Side-chain changes in a minibinder against HolC

The target was the HolC gene product from Gammaproteobacteria, possibly a single domain of it: MTQSDFYLLKEQTIEDQWLFACRLVDQLVTKEGRQVLVQLDDRQQAAAFDDLLWTYRADSFVPHALLDAQDAPIDCQVSIGWLDDPGHQHDVLINLSQVLPNFFSRFQRLCEVVVQHDQVLEYTRNHFRFLKDRGYPLQHRDMPLQHLDKRAR

The starting minibinder, 92 residues long: GKEEPVEILKQQAPDWAARMRKIGADAGYPEKEVEKVIKEMEEVAKTLIEELEKGVAAGNLTEKELLAFIKAIKKALTKYLDELVRKVAAAQ

The predicted pose of the binder on its target:
């Protein structure tokens, strides 16, 4: 049964949400060897997150591909998606979408990143309520201030 | 305040090779074959970084173009990591 983790950040912006997600992907891959799908609202946001993950730190190296990339390996360890289709991914889902994807229950672990932004608070509360009502294991992770590093500044 | 992205890429090359060595070692894959893939990757990285250096020296790269070049370099290097993973899987 999918284990759900809600990371509760003190930071307030969607930019901080995405920067934390980049760090989480890096940690999951390099320290835990996990397979990761990052889910966004649409193709434009998925492409923006894909670019951010390549460039958010000059010294980062987290190989990844958009799910529909023609030159991506079939079993790519990190995928970026926006469709109601997880492709080959079934291990860790990091959801940055306003919609909880219908396929979330195919994953071992669901991660949601909560910043103190009214829109994010609203949709993550809806997702939490949905999961709680259906008896999925839920965990709140109260995070200290992250001091997220903004690249190219 | 900002470090040159080219210098940062050069300083990180040993970390990329170390990741490939770990993949091979964890799977018991021959060290000589891992080093062959690493050598190929390092030759491509040198070529791509030299082209980036030429573009920076010529003064004709916007910040957007610089980041796109860095992204392209990282994607090209990822193909060598993928090649190693595929070779390791095929040996089992």
């Amino acid at each position: 049964m999918t284990q759900s983790d809600f990371y509760l950040l003190k930071e307030q912006t969607i930019e901080d949400q995405w920067l934390f997600a980049c760090r989480l992907v890096d940690q999951l891959v390099t320290k835990e060897g996990r397979q990761v799908l990052v889910q966004l609202d649409d193709r434009q946001q998925a492409a923006a997150f894909d670019d951010l993950l390549w460039t958010y730190r000059a010294d980062s190296f987290v190989p990844h591909a958009l799910l529909d990339a023609q030159d991506a390996p079939i079993d790519c360890q990190v995928s970026i998606g926006w469709l109601d289709d997880p492709g080959h991914q079934h291990d860790v889902l990091i959801n940055l979408s306003q919609v909880l994807p219908n396929f979330f229950s195919r994953f071992q672990r669901l991660c949601e990143v909560v910043v103190q932004h009214d829109q994010v608070l609203e949709y993550t509360r809806n997702h939490f309520r949905f999961l709680k009502d259906r008896g999925y294991p839920l965990q709140h992770r109260d995070m200290p201030l992250q001091h997220l590093d903004k690249r190219a500044r | 305040g900002k470090e040159e992205p080219v210098e940062i890429l050069k300083q990180q090359a040993p970390d990329w090779a170390a990741r490939m060595r770990k993949i091979g070692a964890d799977a018991g894959y021959p060290e000589k074959e891992v080093e062959k893939v690493i050598k190929e990757m390092e030759e491509v990285a040198k070529t791509l970084i030299e082209e980036l250096e030429k573009g920076v020296a010529a003064g004709n790269l916007t910040e957007k173009e610089l980041l796109a070049f860095i992204k392209a370099i990282k994607k090209a290097l990822t193909k060598y990591l993928d090649e190693l993973v595929r070779k390791v899987a095929a040996a089992q």

All structures and outcomes described here are model predictions, and none was measured in an experiment.

Round 1. Asp82→Phe, in the binder's third helix, gave a far better predicted binder. The aspartate had touched only target Pro73, whereas the ring lay against Ala65, Ala72, Pro73 and Cys76. This largely nonpolar loop patch probably suited an aromatic group much better than a charge. Contacts also appeared elsewhere, including a hydrogen bond from binder Gln12 to the backbone of target Asp59. This variant became the current lead.

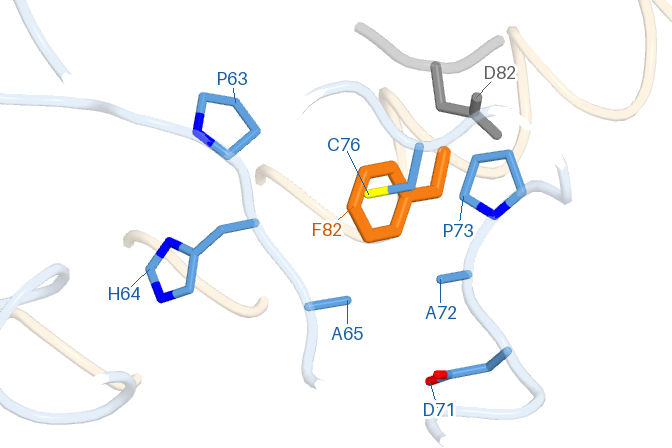
Asp82→Phe, with the old side chain in gray, the new one in orange and target residues, including Ala65, Ala72, Pro73 and Cys76, in blue. In every panel, a dashed line is a polar contact in that particular model; the text counts only contacts that most of the models share.

Round 2. Glu63→Asp, also in helix 3, scored level with the current lead and was not kept. The glutamate had formed a salt bridge with target Arg151, while the shorter aspartate found no lasting partner. That ion pair apparently contributed little.

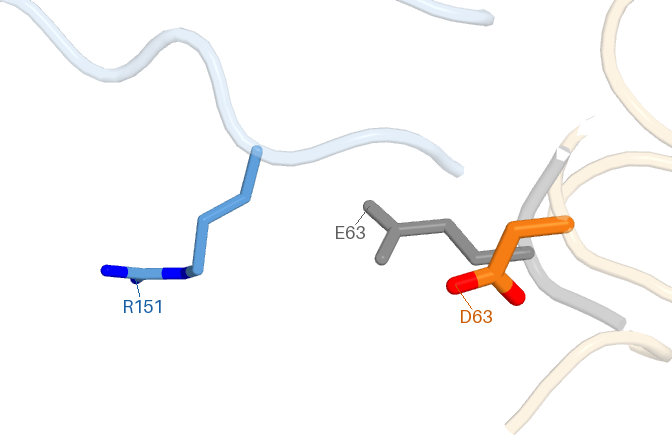
Glu63→Asp beside target Arg151.

Round 3. With Val85→Gln in helix 3, predicted affinity rose. Both side chains rested against target Pro73, and binder Leu77 gained a contact with target Phe61. Glutamine may have suited a partly exposed position by covering the proline while offering its amide to water, though the contacts did not settle the cause. The change was carried forward.

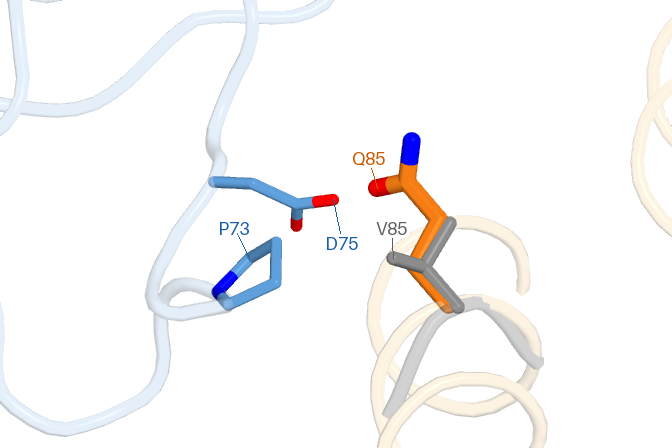
Val85→Gln with target Pro73 and Asp75.

Round 4. Thr78→Phe in helix 3 scored far below the current lead. Threonine had sat against target Trp54 and Pro63, and the ring reached Phe61 and Val62 as well. However, binder Lys74 and Leu77 lost touch with target Phe61, and binder Phe82 with target Ala65. The extra bulk likely disturbed the fit of its neighbours.

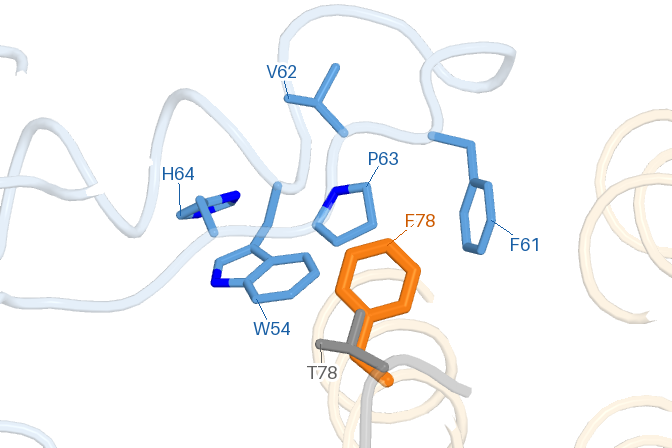
Thr78→Phe among target Trp54, Phe61, Val62 and Pro63.

Round 5. Leu67→Lys in helix 3 left predicted affinity about where it was. Leucine had leaned on target Thr55, which lysine only grazed, suggesting that this contact was a minor one. Leucine stayed.

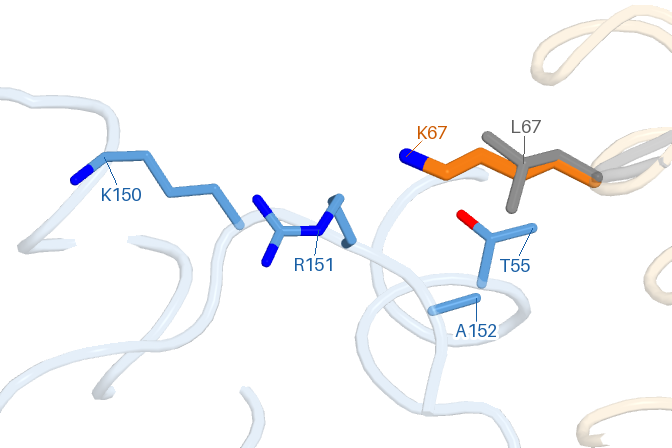
Leu67→Lys near target Thr55, Lys150, Arg151 and Ala152.

Round 6. Lys75→His in helix 3 made a poorer predicted binder and was dropped. Both residues lay against target Trp54, so the contacts did not explain the decline. Possibly the flexible lysine chain fitted the indole better than a rigid imidazole did.

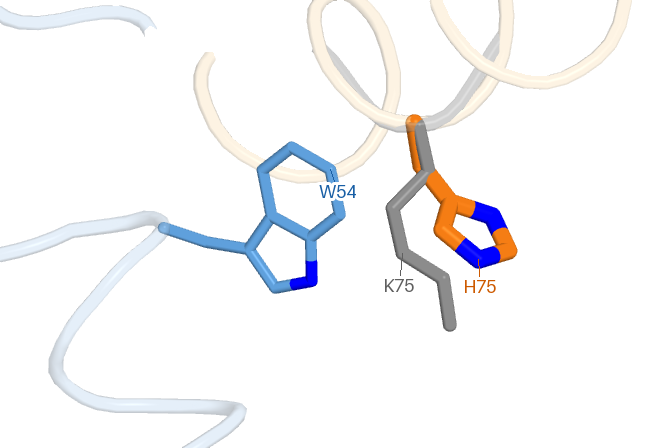
Lys75→His next to target Trp54.

Round 7. Lys74→Arg in helix 3 was, by the model, about as likely to bind as the current lead. Lysine had hydrogen-bonded to the target backbone at Trp54, Arg57 and Ser60. Arginine bonded at Trp54, Ala58 and Ser60, and kept the packing against Trp54 and Phe61. Either long, positive donor seemed able to serve these carbonyls, and lysine was retained.

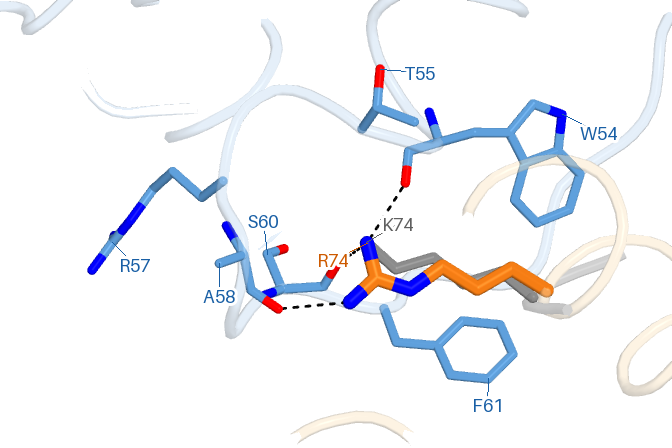
Lys74→Arg with target Trp54, Arg57, Ala58, Ser60 and Phe61.

Round 8. Gln12→Asn, in the binder's first helix, made no real difference to the prediction and was set aside. The shorter amide lost the hydrogen bond to the backbone of target Asp59, and binder Leu77 came away from target Phe61. Either these contacts mattered little, or a new bond from binder Lys74 to target Ser60 compensated.

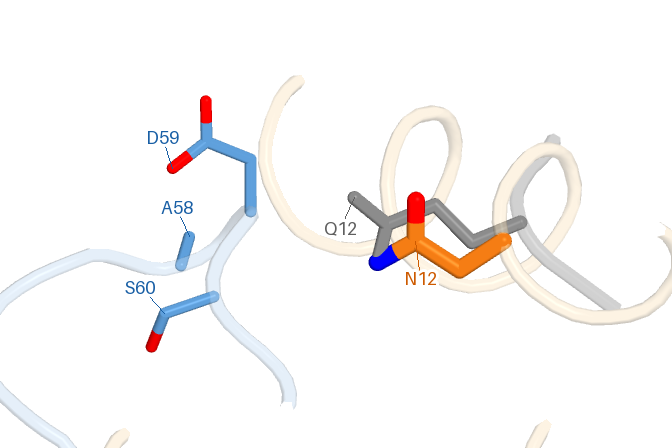
Gln12→Asn alongside target Ala58, Asp59 and Ser60.

Round 9. Leu67→Gln scored on a par with the current lead, which stayed as it was. Glutamine rested on target Thr55 as leucine had, so this position did not appear to need a strictly hydrophobic residue.

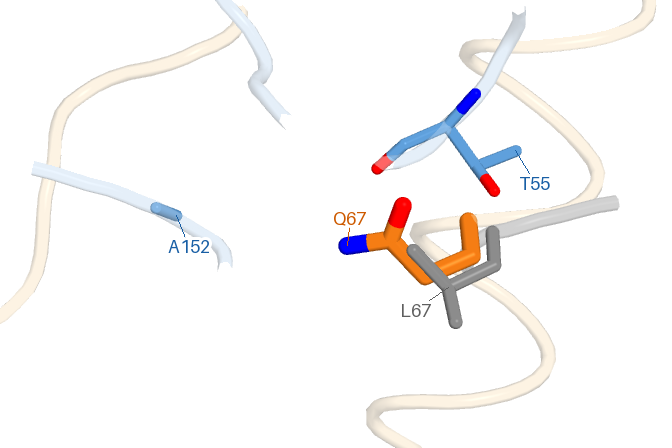
Leu67→Gln with target Thr55 and Ala152.

Round 10. Arg86→Tyr in helix 3 was expected to give a weaker binder. Arginine had hydrogen-bonded to the backbone of target Asp71 and lain against Asp71 and Pro73, while tyrosine held no consistent contact. The cost could have come from those losses or from a stiff ring fitting poorly beside the loop, and this round alone could not separate the two.

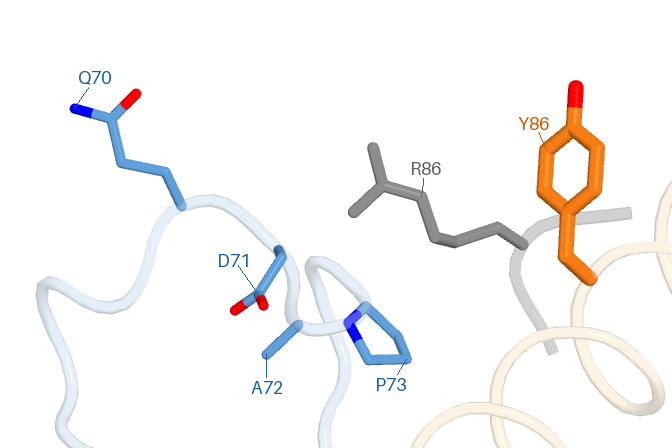
Arg86→Tyr near target Gln70, Asp71, Ala72 and Pro73.

Round 11. With Thr78→Tyr, predicted affinity fell sharply. Like phenylalanine, tyrosine added target Phe61 and Val62 to threonine's contacts, and it even hydrogen-bonded to the Val62 backbone. Meanwhile binder Phe82 lost target Ala65 and Ala72, and binder Arg86 lost target Pro73. Both aromatics thus seemed too large here, gaining local contacts at the expense of packing further along the helix.

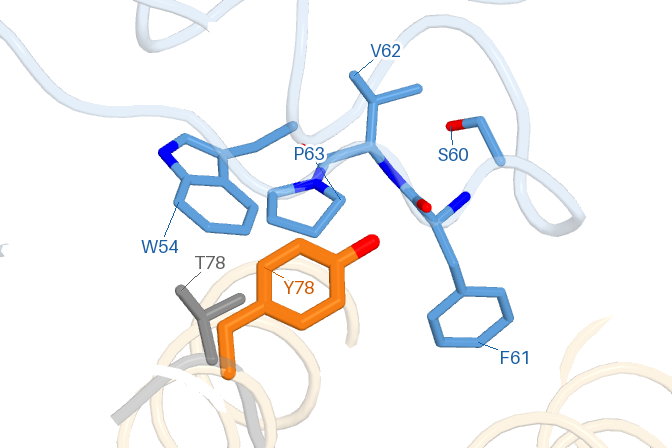
Thr78→Tyr among target Trp54, Phe61, Val62 and Pro63.

Round 12. Trp16→Thr in helix 1 scored far above the current lead and replaced it. Tryptophan had pressed against target Phe61, which threonine hardly reached. Binder Gln12 now met Phe61, and both it and binder Lys74 gained hydrogen bonds to the backbone of target Ala58, although binder Pro5 lost its contact there. Removing the bulky indole plausibly let the surrounding side chains settle onto the loop.

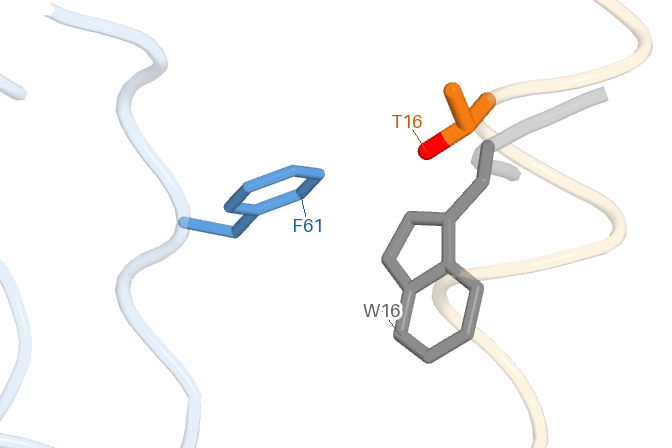
Trp16→Thr beside target Phe61.

Round 13. Lys74→Gly made the design less likely to bind, by the model. Lysine had been donating hydrogen bonds to the target backbone at Trp54, Arg57, Ala58 and Ser60 while lying along Trp54 and Phe61. Glycine kept only a faint touch on those two aromatics, and binder Ile8 and Gln12 also lost hold of target Ala58. Losing this network probably caused the decline, perhaps together with glycine's low helix propensity.

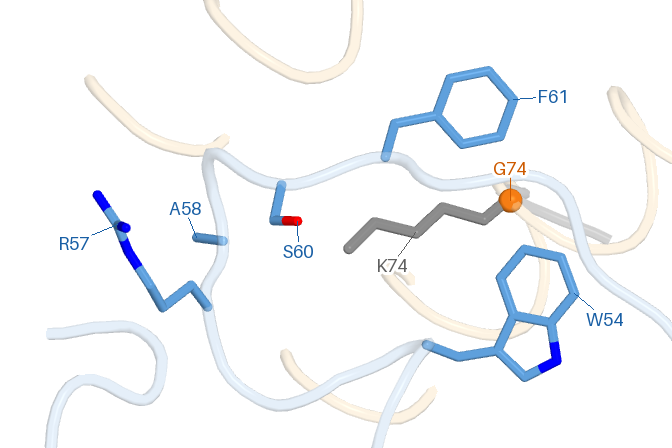
Lys74→Gly with target Trp54, Arg57, Ala58, Ser60 and Phe61.

Round 14. Arg86→Thr gave a comparable predicted binder and was not adopted. Threonine gave up arginine's contacts with target Asp71 and only brushed Pro73. Those interactions therefore looked dispensable, and tyrosine's earlier penalty may have owed more to its shape, although it was tested on a lead that still had Trp16.

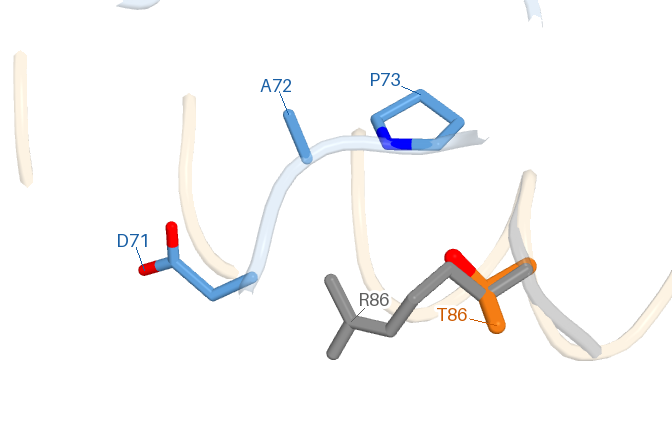
Arg86→Thr near target Asp71, Ala72 and Pro73.

Round 15. After Leu67→Arg, predicted affinity held steady, so leucine again remained. Arginine kept the contact with target Thr55, which binder Lys71 now touched too. With lysine and glutamine also tolerated, the position appeared indifferent to which of these side chains it carried.

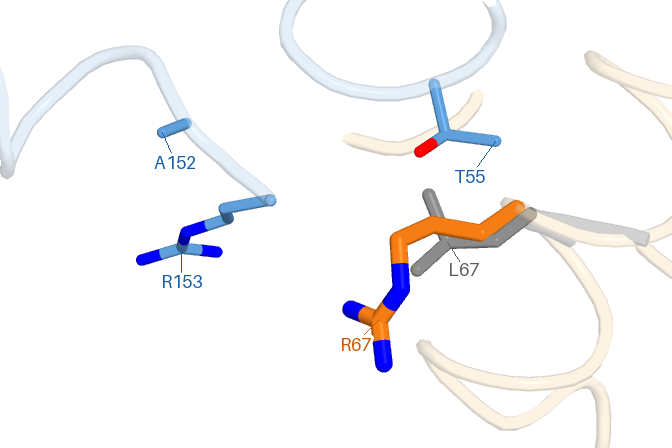
Leu67→Arg with target Thr55, Ala152 and Arg153.

Round 16. Gln12→Leu scored about the same as the current lead and was not carried forward. Leucine stayed against target Phe61 but could not make glutamine's hydrogen bond to the Ala58 backbone. As with asparagine, a hydrogen bond from this position seemed optional.

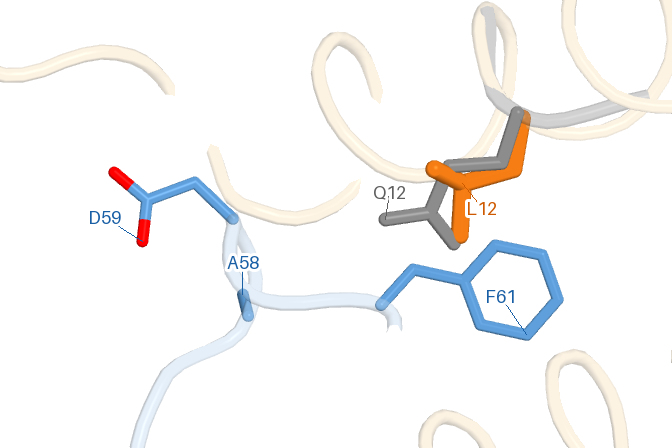
Gln12→Leu alongside target Ala58, Asp59 and Phe61.

Round 17. Leu81→Ile in helix 3 was expected to bind about equally well, leaving the current lead in place. The branched isomer traded target Pro63 for Phe61, while binder Arg19 gained a contact with Pro63 and binder Phe82 lost one. The packing appeared to have been redistributed without net benefit.

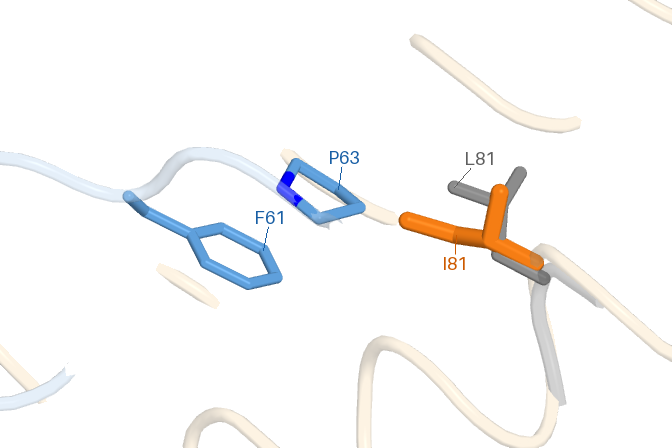
Leu81→Ile with target Phe61 and Pro63.

The best design overall carried Trp16→Thr/Asp82→Phe/Val85→Gln. It was a far better predicted binder than the start, and its interface was modelled with confidence.

Its sequence: GKEEPVEILKQQAPDTAARMRKIGADAGYPEKEVEKVIKEMEEVAKTLIEELEKGVAAGNLTEKELLAFIKAIKKALTKYLFELQRKVAAAQ

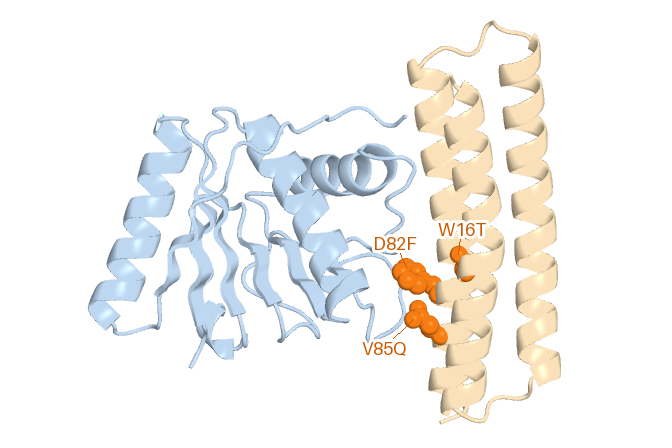
The whole final complex, with the target in pale blue, the binder in pale orange and the side chains that differ from the start as orange spheres.

Taken together, the predictions favored an interface carried mainly by the binder's third helix. Position 82 did much better with phenylalanine than aspartate, its ring finally covering target Pro63, His64, Ala65, Ala72, Pro73 and Cys76. Position 74 called for a long, positive donor, lysine or arginine, to engage the target backbone from Trp54 to Ser60. Between them, the model preferred a compact threonine at 78 and lysine over histidine at 75. It also favored glutamine over valine at 85, against target Pro73, and a small threonine over tryptophan at 16, near target Phe61.

Binder positions 12, 63, 67 and 81 tolerated the changes tried without gaining from them. The predictions argued against aromatic rings at 78, tyrosine at 86 and removal of the side chain at 74. Bulk was favored on the patch around target Pro73 and Cys76, but near Phe61 the largest side chains tried appeared to cost their neighbours more than they added.